A minibinder against a Peptidase_C39 like family protein

Let's begin with the surface our binder covers. It is a patch of aromatic and aliphatic side chains, spread over a helix and nearby strands and loops, with positive charges along one edge. It belongs to a Peptidase_C39 like family protein from unclassified Lachnospiraceae.

Here is the target sequence: MGKEIKYNLRGGLVTAPILYLKNVKKSEETSLELKSRRDVESVGKALCQHFDNHSNCTLIGVFNLLSFYRDAKGFSNIPADSQELYKAIREVGDRYGYNFEREKGVPVYNNRRFLKAVLKTFGYPNVKVSAEYVVPMRKALKLLDKGTPFLLSLAYGVYFNHTVTVYGYETYRDKKNGRNYTFLLINDEWASEPRYIPWINMDRFKLICVTRIKG

And here is the starting binder, 92 residues long: SEIKLTDDEIKKITDLVAKEAKKAFKKELGVDISSKKLKAGAKKFILKFGDDDDDDVKFLKRLINDPEALSVGVSLFMEHFQAKHGLPKSNN

The two are predicted to dock like this:
Amino acid sequence: MGKEIKYNLRGGLVTAPILYLKNVKKSEETSLELKSRRDVESVGKALCQHFDNHSNCTLIGVFNLLSFYRDAKGFSNIPADSQELYKAIREVGDRYGYNFEREKGVPVYNNRRFLKAVLKTFGYPNVKVSAEYVVPMRKALKLLDKGTPFLLSLAYGVYFNHTVTVYGYETYRDKKNGRNYTFLLINDEWASEPRYIPWINMDRFKLICVTRIKG
Amino acid sequence: SEIKLTDDEIKKITDLVAKEAKKAFKKELGVDISSKKLKAGAKKFILKFGDDDDDDVKFLKRLINDPEALSVGVSLFMEHFQAKHGLPKSNN
């Protein structure tokens, strides 16, 4: 069951919102309409396997988030060279709980301090970082509407104990029953294709933490 | 940081987190860790967690009256405690 693609309410992989709605919610495709969509461009597309591939999800999340700030927000001190950027992030991660040999990632409770420390390494000691827990959907969508991607730490289903980068969302309306279904658009750091998290499953995701750069 | 936990809040949060962690460790790892050890660990974690940013302190205050927040806080503490004391992580 683990990482097998499953279209279910238990938090299996979601590769396409319409397929999820057809298979899990039994929606008729002809009754579904895309109500709204946001896709924040320039968020990094790195995968765990491109580097250490050992419990490095938070390192890759920071890599992808900082790629956005480098490329779209003028944070020019952040290295463009992927190996240089990853090495710098990994060196900070080693001080915030990352351990390659013991297969330990940066723990969620260090996310804010870890990201701050990485930013300080690149000459941004005054850039504010927040980590917010148990965030309502409205607040997450508002960030995305303003073009603000963020890290999302999850503790249920296929993404158990995993940190992803959220860079968008899609909301579908089922005209037959009048319901709206929102899916976060994510880089799950395992595949280059887009992946989605149905928001209704967020009630089943324990340890929801949103980590982001403010401003 | 301008927002601080009061001594009463520290004690309430510590007691709540330790109690829930004891139940969770027994259920998930089959280990009965003493309340004294868990309270000492929880207090240290809470003080360190809340030492940096007003948002962290606001979250800690939510643990007193918000069961979903408490569940998340307990999970964070357990992750820290397991790493510090060399306990294996288990979903069973």

Every structure and outcome here is computed, with no affinity measurement behind it.

At the outset, the binder's second, third and fourth helices gather around the target's Tyr109 and Tyr133. A run of binder aspartates, from a loop into the third helix, lies by the target's Arg112 and Arg113. Each round makes one substitution in the current lead, the best design up to that point.

We start with D51E. Asp51, in the binder's acidic loop, only grazes the target's Arg113. Following D51E, the binder is predicted to bind more strongly, and this becomes the current lead. Glutamate still only grazes Arg113, so the contacts don't explain the gain. Perhaps its extra reach places the negative charge more favorably.

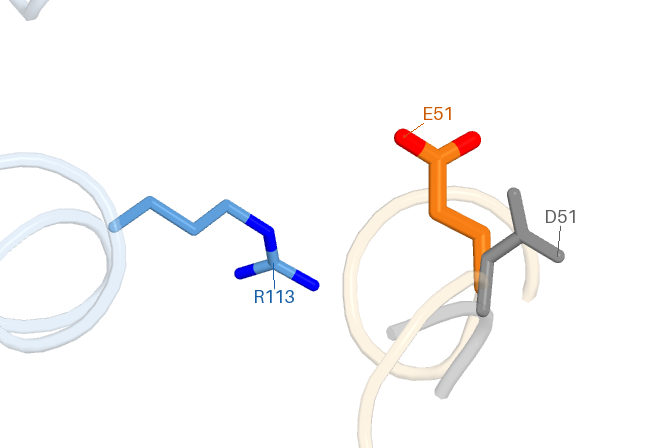
D51E near the target's Arg113, with the old side chain in gray, the new one in orange and target residues in blue. In every panel, a dashed line is a polar contact in that particular model; some don't hold up in repeat predictions, and the text doesn't count them.

Next comes F49Y. Phe49, in the binder's second helix, rests against the target's Tyr109 and Tyr133 and makes a backbone hydrogen bond to Arg113. Predicted binding after F49Y is far worse than that of the current lead, so we keep phenylalanine. The variant has no reliable placement on the target. Tyrosine adds just a hydroxyl, which may lack room or a hydrogen-bonding partner here.

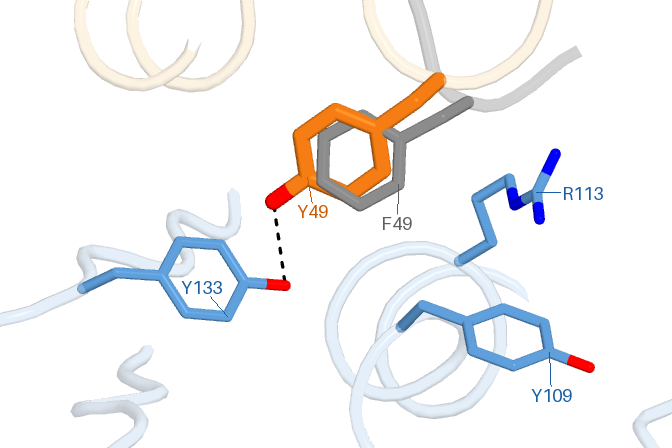
F49Y with the target's Tyr109, Arg113 and Tyr133.

Now to the binder's fourth helix for E79S. Glu79 lies against the target's Pro107 and Tyr109. The change seems to hurt predicted binding, and Glu79 stays. Serine gives up those contacts and only brushes the target's Asn161. It is probably too short: glutamate offers a stretch of carbon chain for packing, as well as a charge.

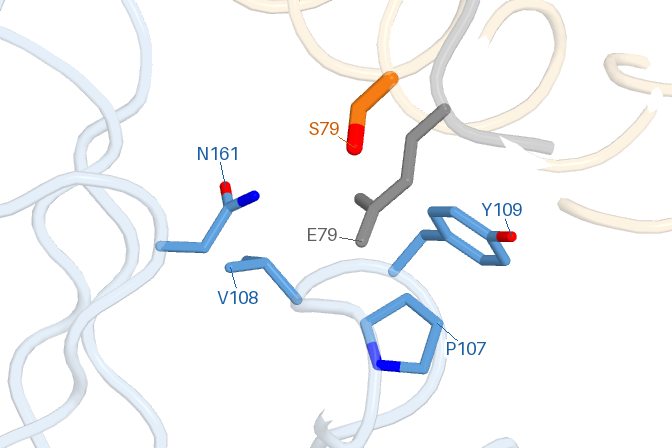
E79S with the target's Pro107, Val108, Tyr109 and Asn161.

Back in the acidic loop, we try D53N. The binder's Asp53 leans on the target's Arg112 and forms a salt bridge with it. D53N appears beneficial to predicted binding, and joins D51E in the current lead. Asparagine keeps the packing but loses the salt bridge, so the contacts alone don't account for this. One possibility is that removing a charge eases repulsion among the crowded acids, while others still serve Arg112.

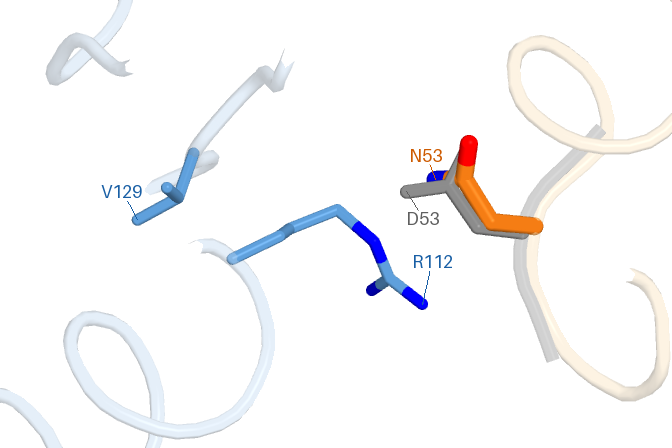
D53N with the target's Arg112 and Val129.

Consider L76D. Leu76, on the binder's fourth helix, nestles among the target's Val108, Tyr109, Tyr133 and Ile208. Once L76D is introduced, the modelled interaction weakens sharply, and we drop it. No dependable bound arrangement emerges. The likely problem is burying a carboxylate among largely nonpolar groups, which strips away its water with little in return.

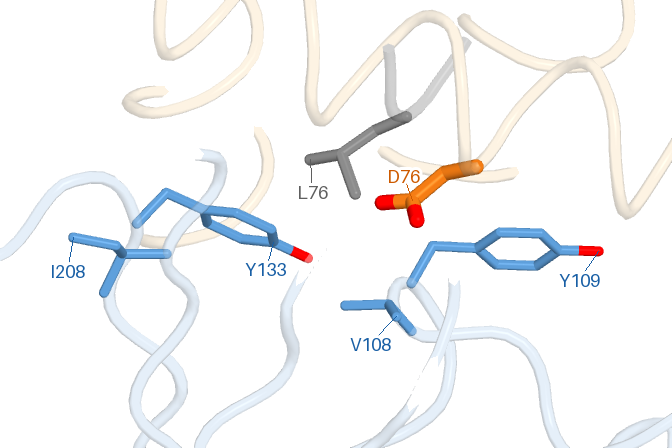
L76D with the target's Val108, Tyr109, Tyr133 and Ile208.

One turn back along that helix, we have V72Y. The binder's Val72 touches the target's Tyr133 and Ile208. With V72Y, the binder likely ranks far below the current lead in predicted binding, so valine remains. Where this variant sits is uncertain, but a large ring plausibly cannot fit where a compact side chain does.

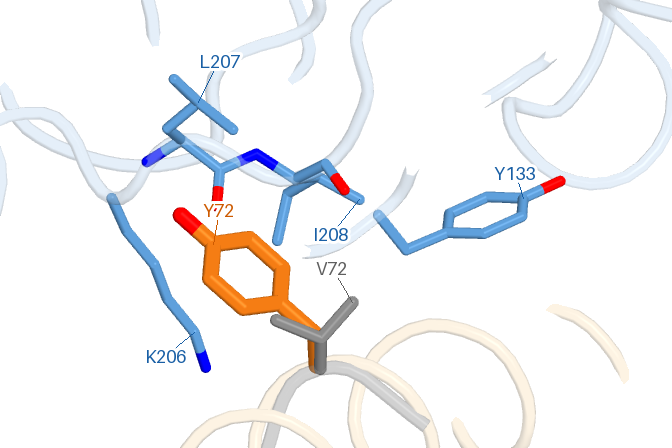
V72Y, laid onto the earlier design's pose, with the target's Tyr133, Lys206, Leu207 and Ile208.

Here is E79S again, now in the design carrying D53N. The binder's Glu79 still meets the target's Pro107 and Tyr109, and also hydrogen-bonds to the backbone of Val108. Following E79S, the binder is expected to bind much more weakly, and the current lead stands. Serine again just skims Asn161. The larger penalty may reflect that glutamate now has a hydrogen bond to lose too.

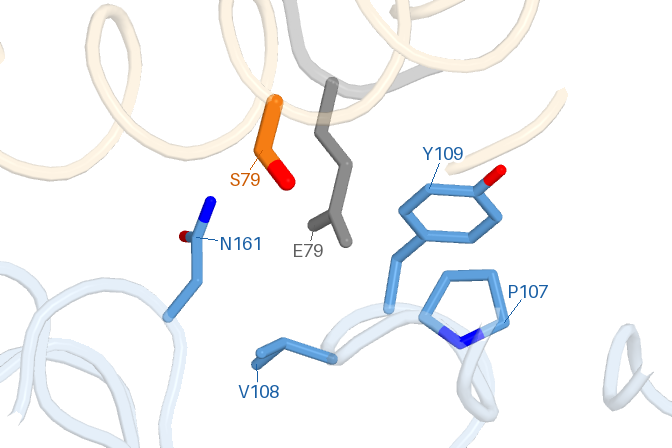
E79S in this background, with the target's Pro107, Val108, Tyr109 and Asn161.

We turn to the binder's third helix with R62W. Arg62 lies against Val134, in a target loop. Computed binding after R62W is far worse than that of the current lead, and arginine stays. The variant cannot be placed with confidence. Although a hydrophobic ring sounds suitable beside valine, tryptophan may be too bulky and rigid to replace a flexible chain with a polar tip.

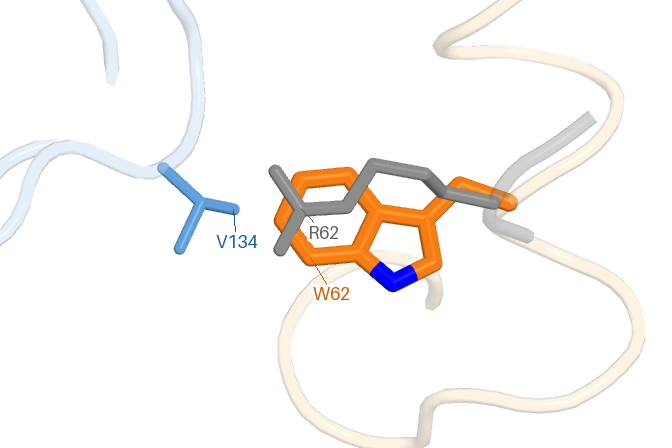
R62W beside the target's Val134.

The next round is E51Q, revisiting the binder glutamate that grazes the target's Arg113. The change seems to hurt a great deal in the prediction, so Glu51 is retained. Glutamine makes no lasting contact with the target. It is about the size of glutamate but neutral, and aspartate also fared better, which suggests that negative charge matters here even without a salt bridge.

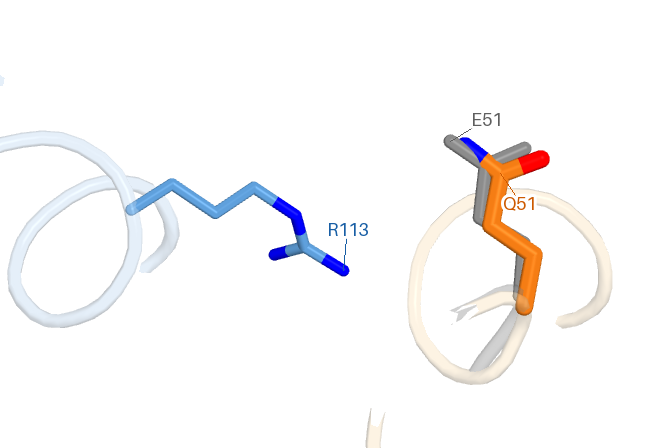
E51Q near the target's Arg113.

Then comes D55W. Asp55, early in the binder's third helix, has no consistent contact with the target. D55W appears strongly detrimental to predicted binding and is set aside. The model settles on no trustworthy pose, and no lost contact explains why. Aspartate may help stabilize the start of the helix, or tryptophan may simply get in the way.

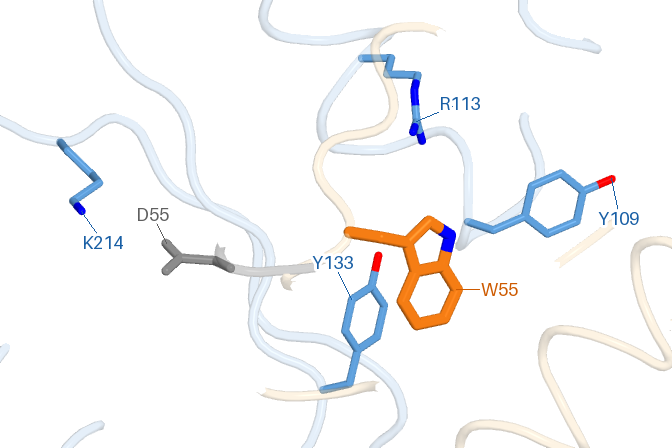
D55W, laid onto the earlier design's pose, with the target's Tyr109, Arg113, Tyr133 and Lys214.

We return to the binder's Leu76 with L76F, among the target's Val108, Tyr109, Tyr133 and Ile208. Once L76F is introduced, the modelled interaction strengthens greatly, and the current lead now carries it alongside D51E and D53N. Phenylalanine touches the same neighbors, probably filling the space more fully while staying nonpolar, unlike aspartate.

The binder also shifts. Its Arg62 trades packing against the target's Val134 for hydrogen bonds to the backbone of Tyr133 and Val134, and its Glu68 gains a salt bridge with the target's Lys206. Meanwhile, the binder's Val72 leaves Tyr133, and Glu79 loses its hydrogen bond to Val108. So the benefit may come from the new seating as well as the ring.

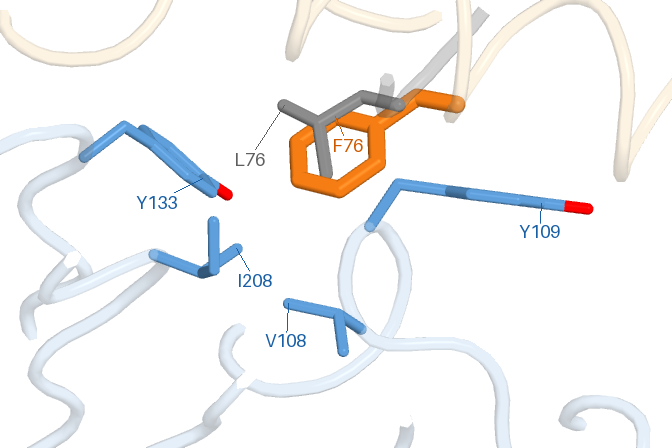
L76F with the target's Val108, Tyr109, Tyr133 and Ile208.

Now take A69Y. Ala69, on the binder's fourth helix, makes only glancing contact with the target's Val134. With A69Y, the predictions put the binder far below the current lead, and we keep alanine. Tyrosine does press against Val134, and the binder's Asp56 gains a hydrogen bond to the target's Tyr133. But Arg62's backbone bonds and the salt bridge from Glu68 to Lys206 disappear. The added bulk apparently displaces better interactions than it supplies.

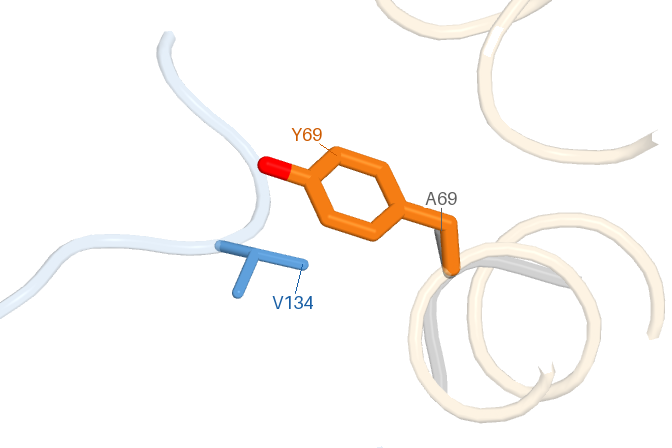
A69Y beside the target's Val134.

That brings us to R62A. The binder's Arg62 is now hydrogen-bonded to the backbone of the target's Tyr133 and Val134. Following R62A, the binder is predicted to bind far more weakly, so the substitution is discarded. Alanine has no persistent target contact, and the binder's Val72 loses touch with the target's Ile208. Since tryptophan also fared badly, arginine's combination of reach, flexibility and hydrogen-bond donors seems to matter.

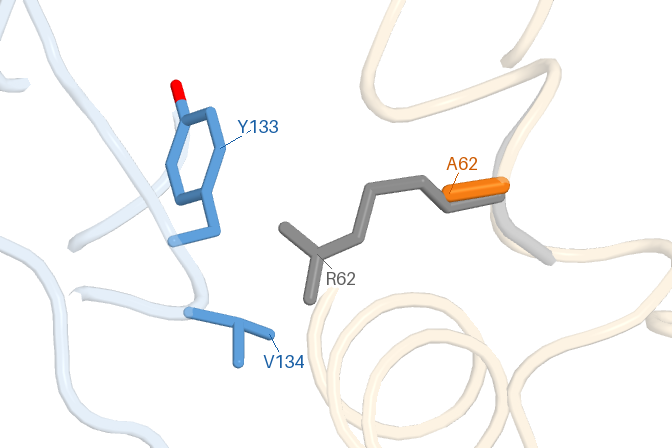
R62A with the target's Tyr133 and Val134.

Next is F49L, at the binder ring that lies against the target's Tyr109 and Tyr133. Expected binding after F49L is worse than that of the current lead, and Phe49 stays. Leucine preserves the backbone hydrogen bond to Arg113 but loses the packing with the tyrosines. Taken with F49Y, this suggests a site that suits an aromatic ring without a polar tip.

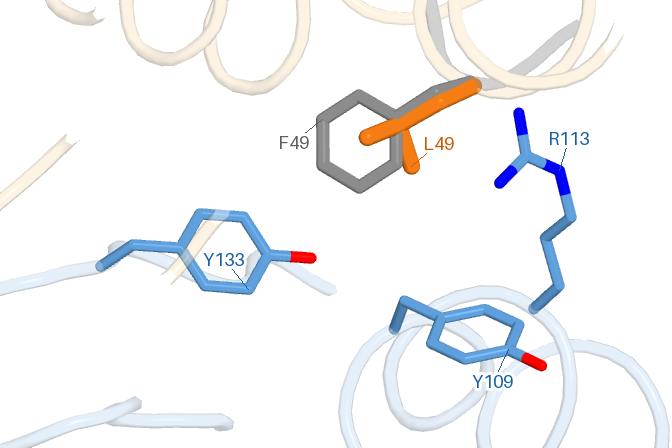
F49L with the target's Tyr109, Arg113 and Tyr133.

We move to D56P. Asp56, in the binder's third helix, forms a salt bridge with the target's Arg112. The change seems to hurt predicted binding badly, and we leave it behind. Proline only brushes Tyr109, Arg112 and Tyr133, and the pose moves. The binder's Lys48, Asp52 and Asp54 find new packing against Tyr109, Arg113 and Arg112, respectively. However, the backbone hydrogen bonds from Lys48 and Phe49 to Arg113 go, as does Asn53's contact with Arg112. Both the missing charge and proline's constrained backbone could contribute.

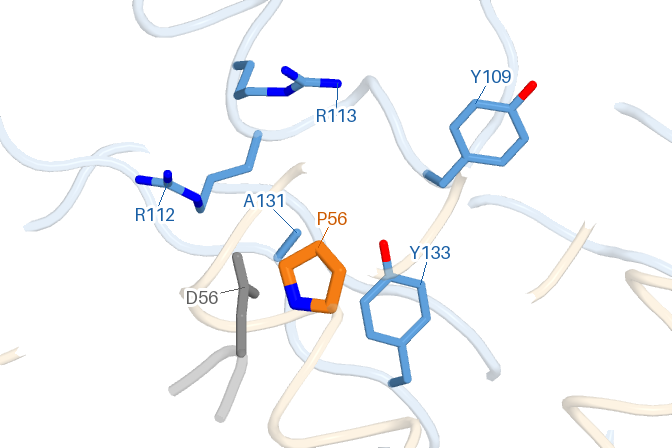
D56P with the target's Tyr109, Arg112, Arg113, Ala131 and Tyr133.

Now consider D52L. Asp52, in the binder's loop, forms salt bridges with the target's Arg112 and Arg113. D52L appears highly detrimental to computed binding, so aspartate is kept. Leucine holds no regular contact with the target, and the binder's Lys48 loses its backbone hydrogen bond to Arg113. A nonpolar side chain cannot pair with these charges, and losing that anchor probably loosens the neighboring backbone.

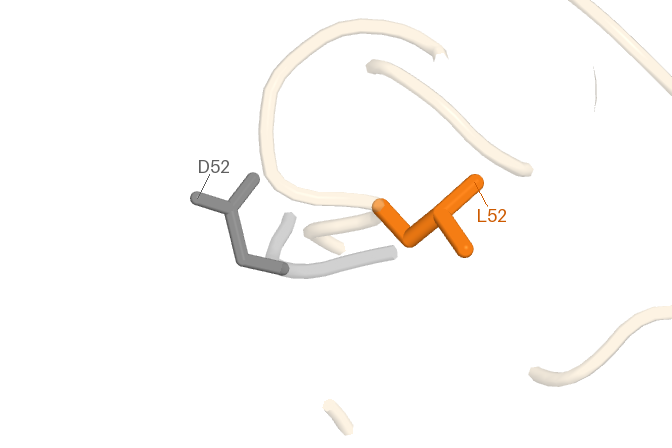
D52L, with the old binder laid onto the new pose and no target residue close enough to be drawn.

The best design overall carries D51E, D53N and L76F. Its predicted binding is far better than the starting binder's, and its interface is modelled with confidence.

Here is its sequence: SEIKLTDDEIKKITDLVAKEAKKAFKKELGVDISSKKLKAGAKKFILKFGEDNDDDVKFLKRLINDPEALSVGVSFFMEHFQAKHGLPKSNN

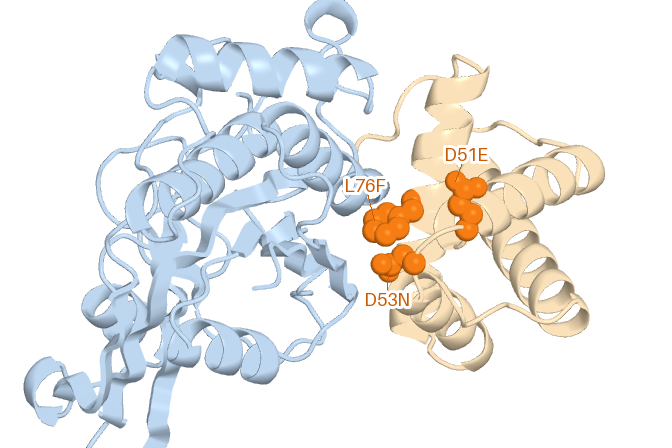
The whole final complex, with the target in pale blue, the binder in pale orange and side chains that differ from the start as orange spheres.

So what does this target want? The predictions favor a nonpolar center, with binder phenylalanines at 49 and 76 against the target's Tyr109 and Tyr133, and Phe76 also reaching Val108 and Ile208. The binder's Phe45, Phe59 and His80 add packing, though they were not varied. Nearby, Val72 and Ala69 are best left compact, and position 79 prefers glutamate's reach toward the target's Pro107 and Tyr109.

Around that center, the predictions favor carefully placed charges. Binder aspartates at 52 and 56 pair with the target's Arg112, and Asp52 with Arg113 too. Glutamate suits binder position 51, yet neutral asparagine does better than aspartate at 53. On the other flank, the binder's Arg62 holds the target backbone at Tyr133 and Val134, while Glu68, also unvaried, pairs with Lys206.

What the predictions disfavor on the binder is an acid at 76, tyrosine or leucine at 49, bulky rings at 55, 62, 69 or 72, short side chains at 62 or 79, and loss of the negative charge at 51, 52 or 56, although proline's effect on the backbone clouds that last case.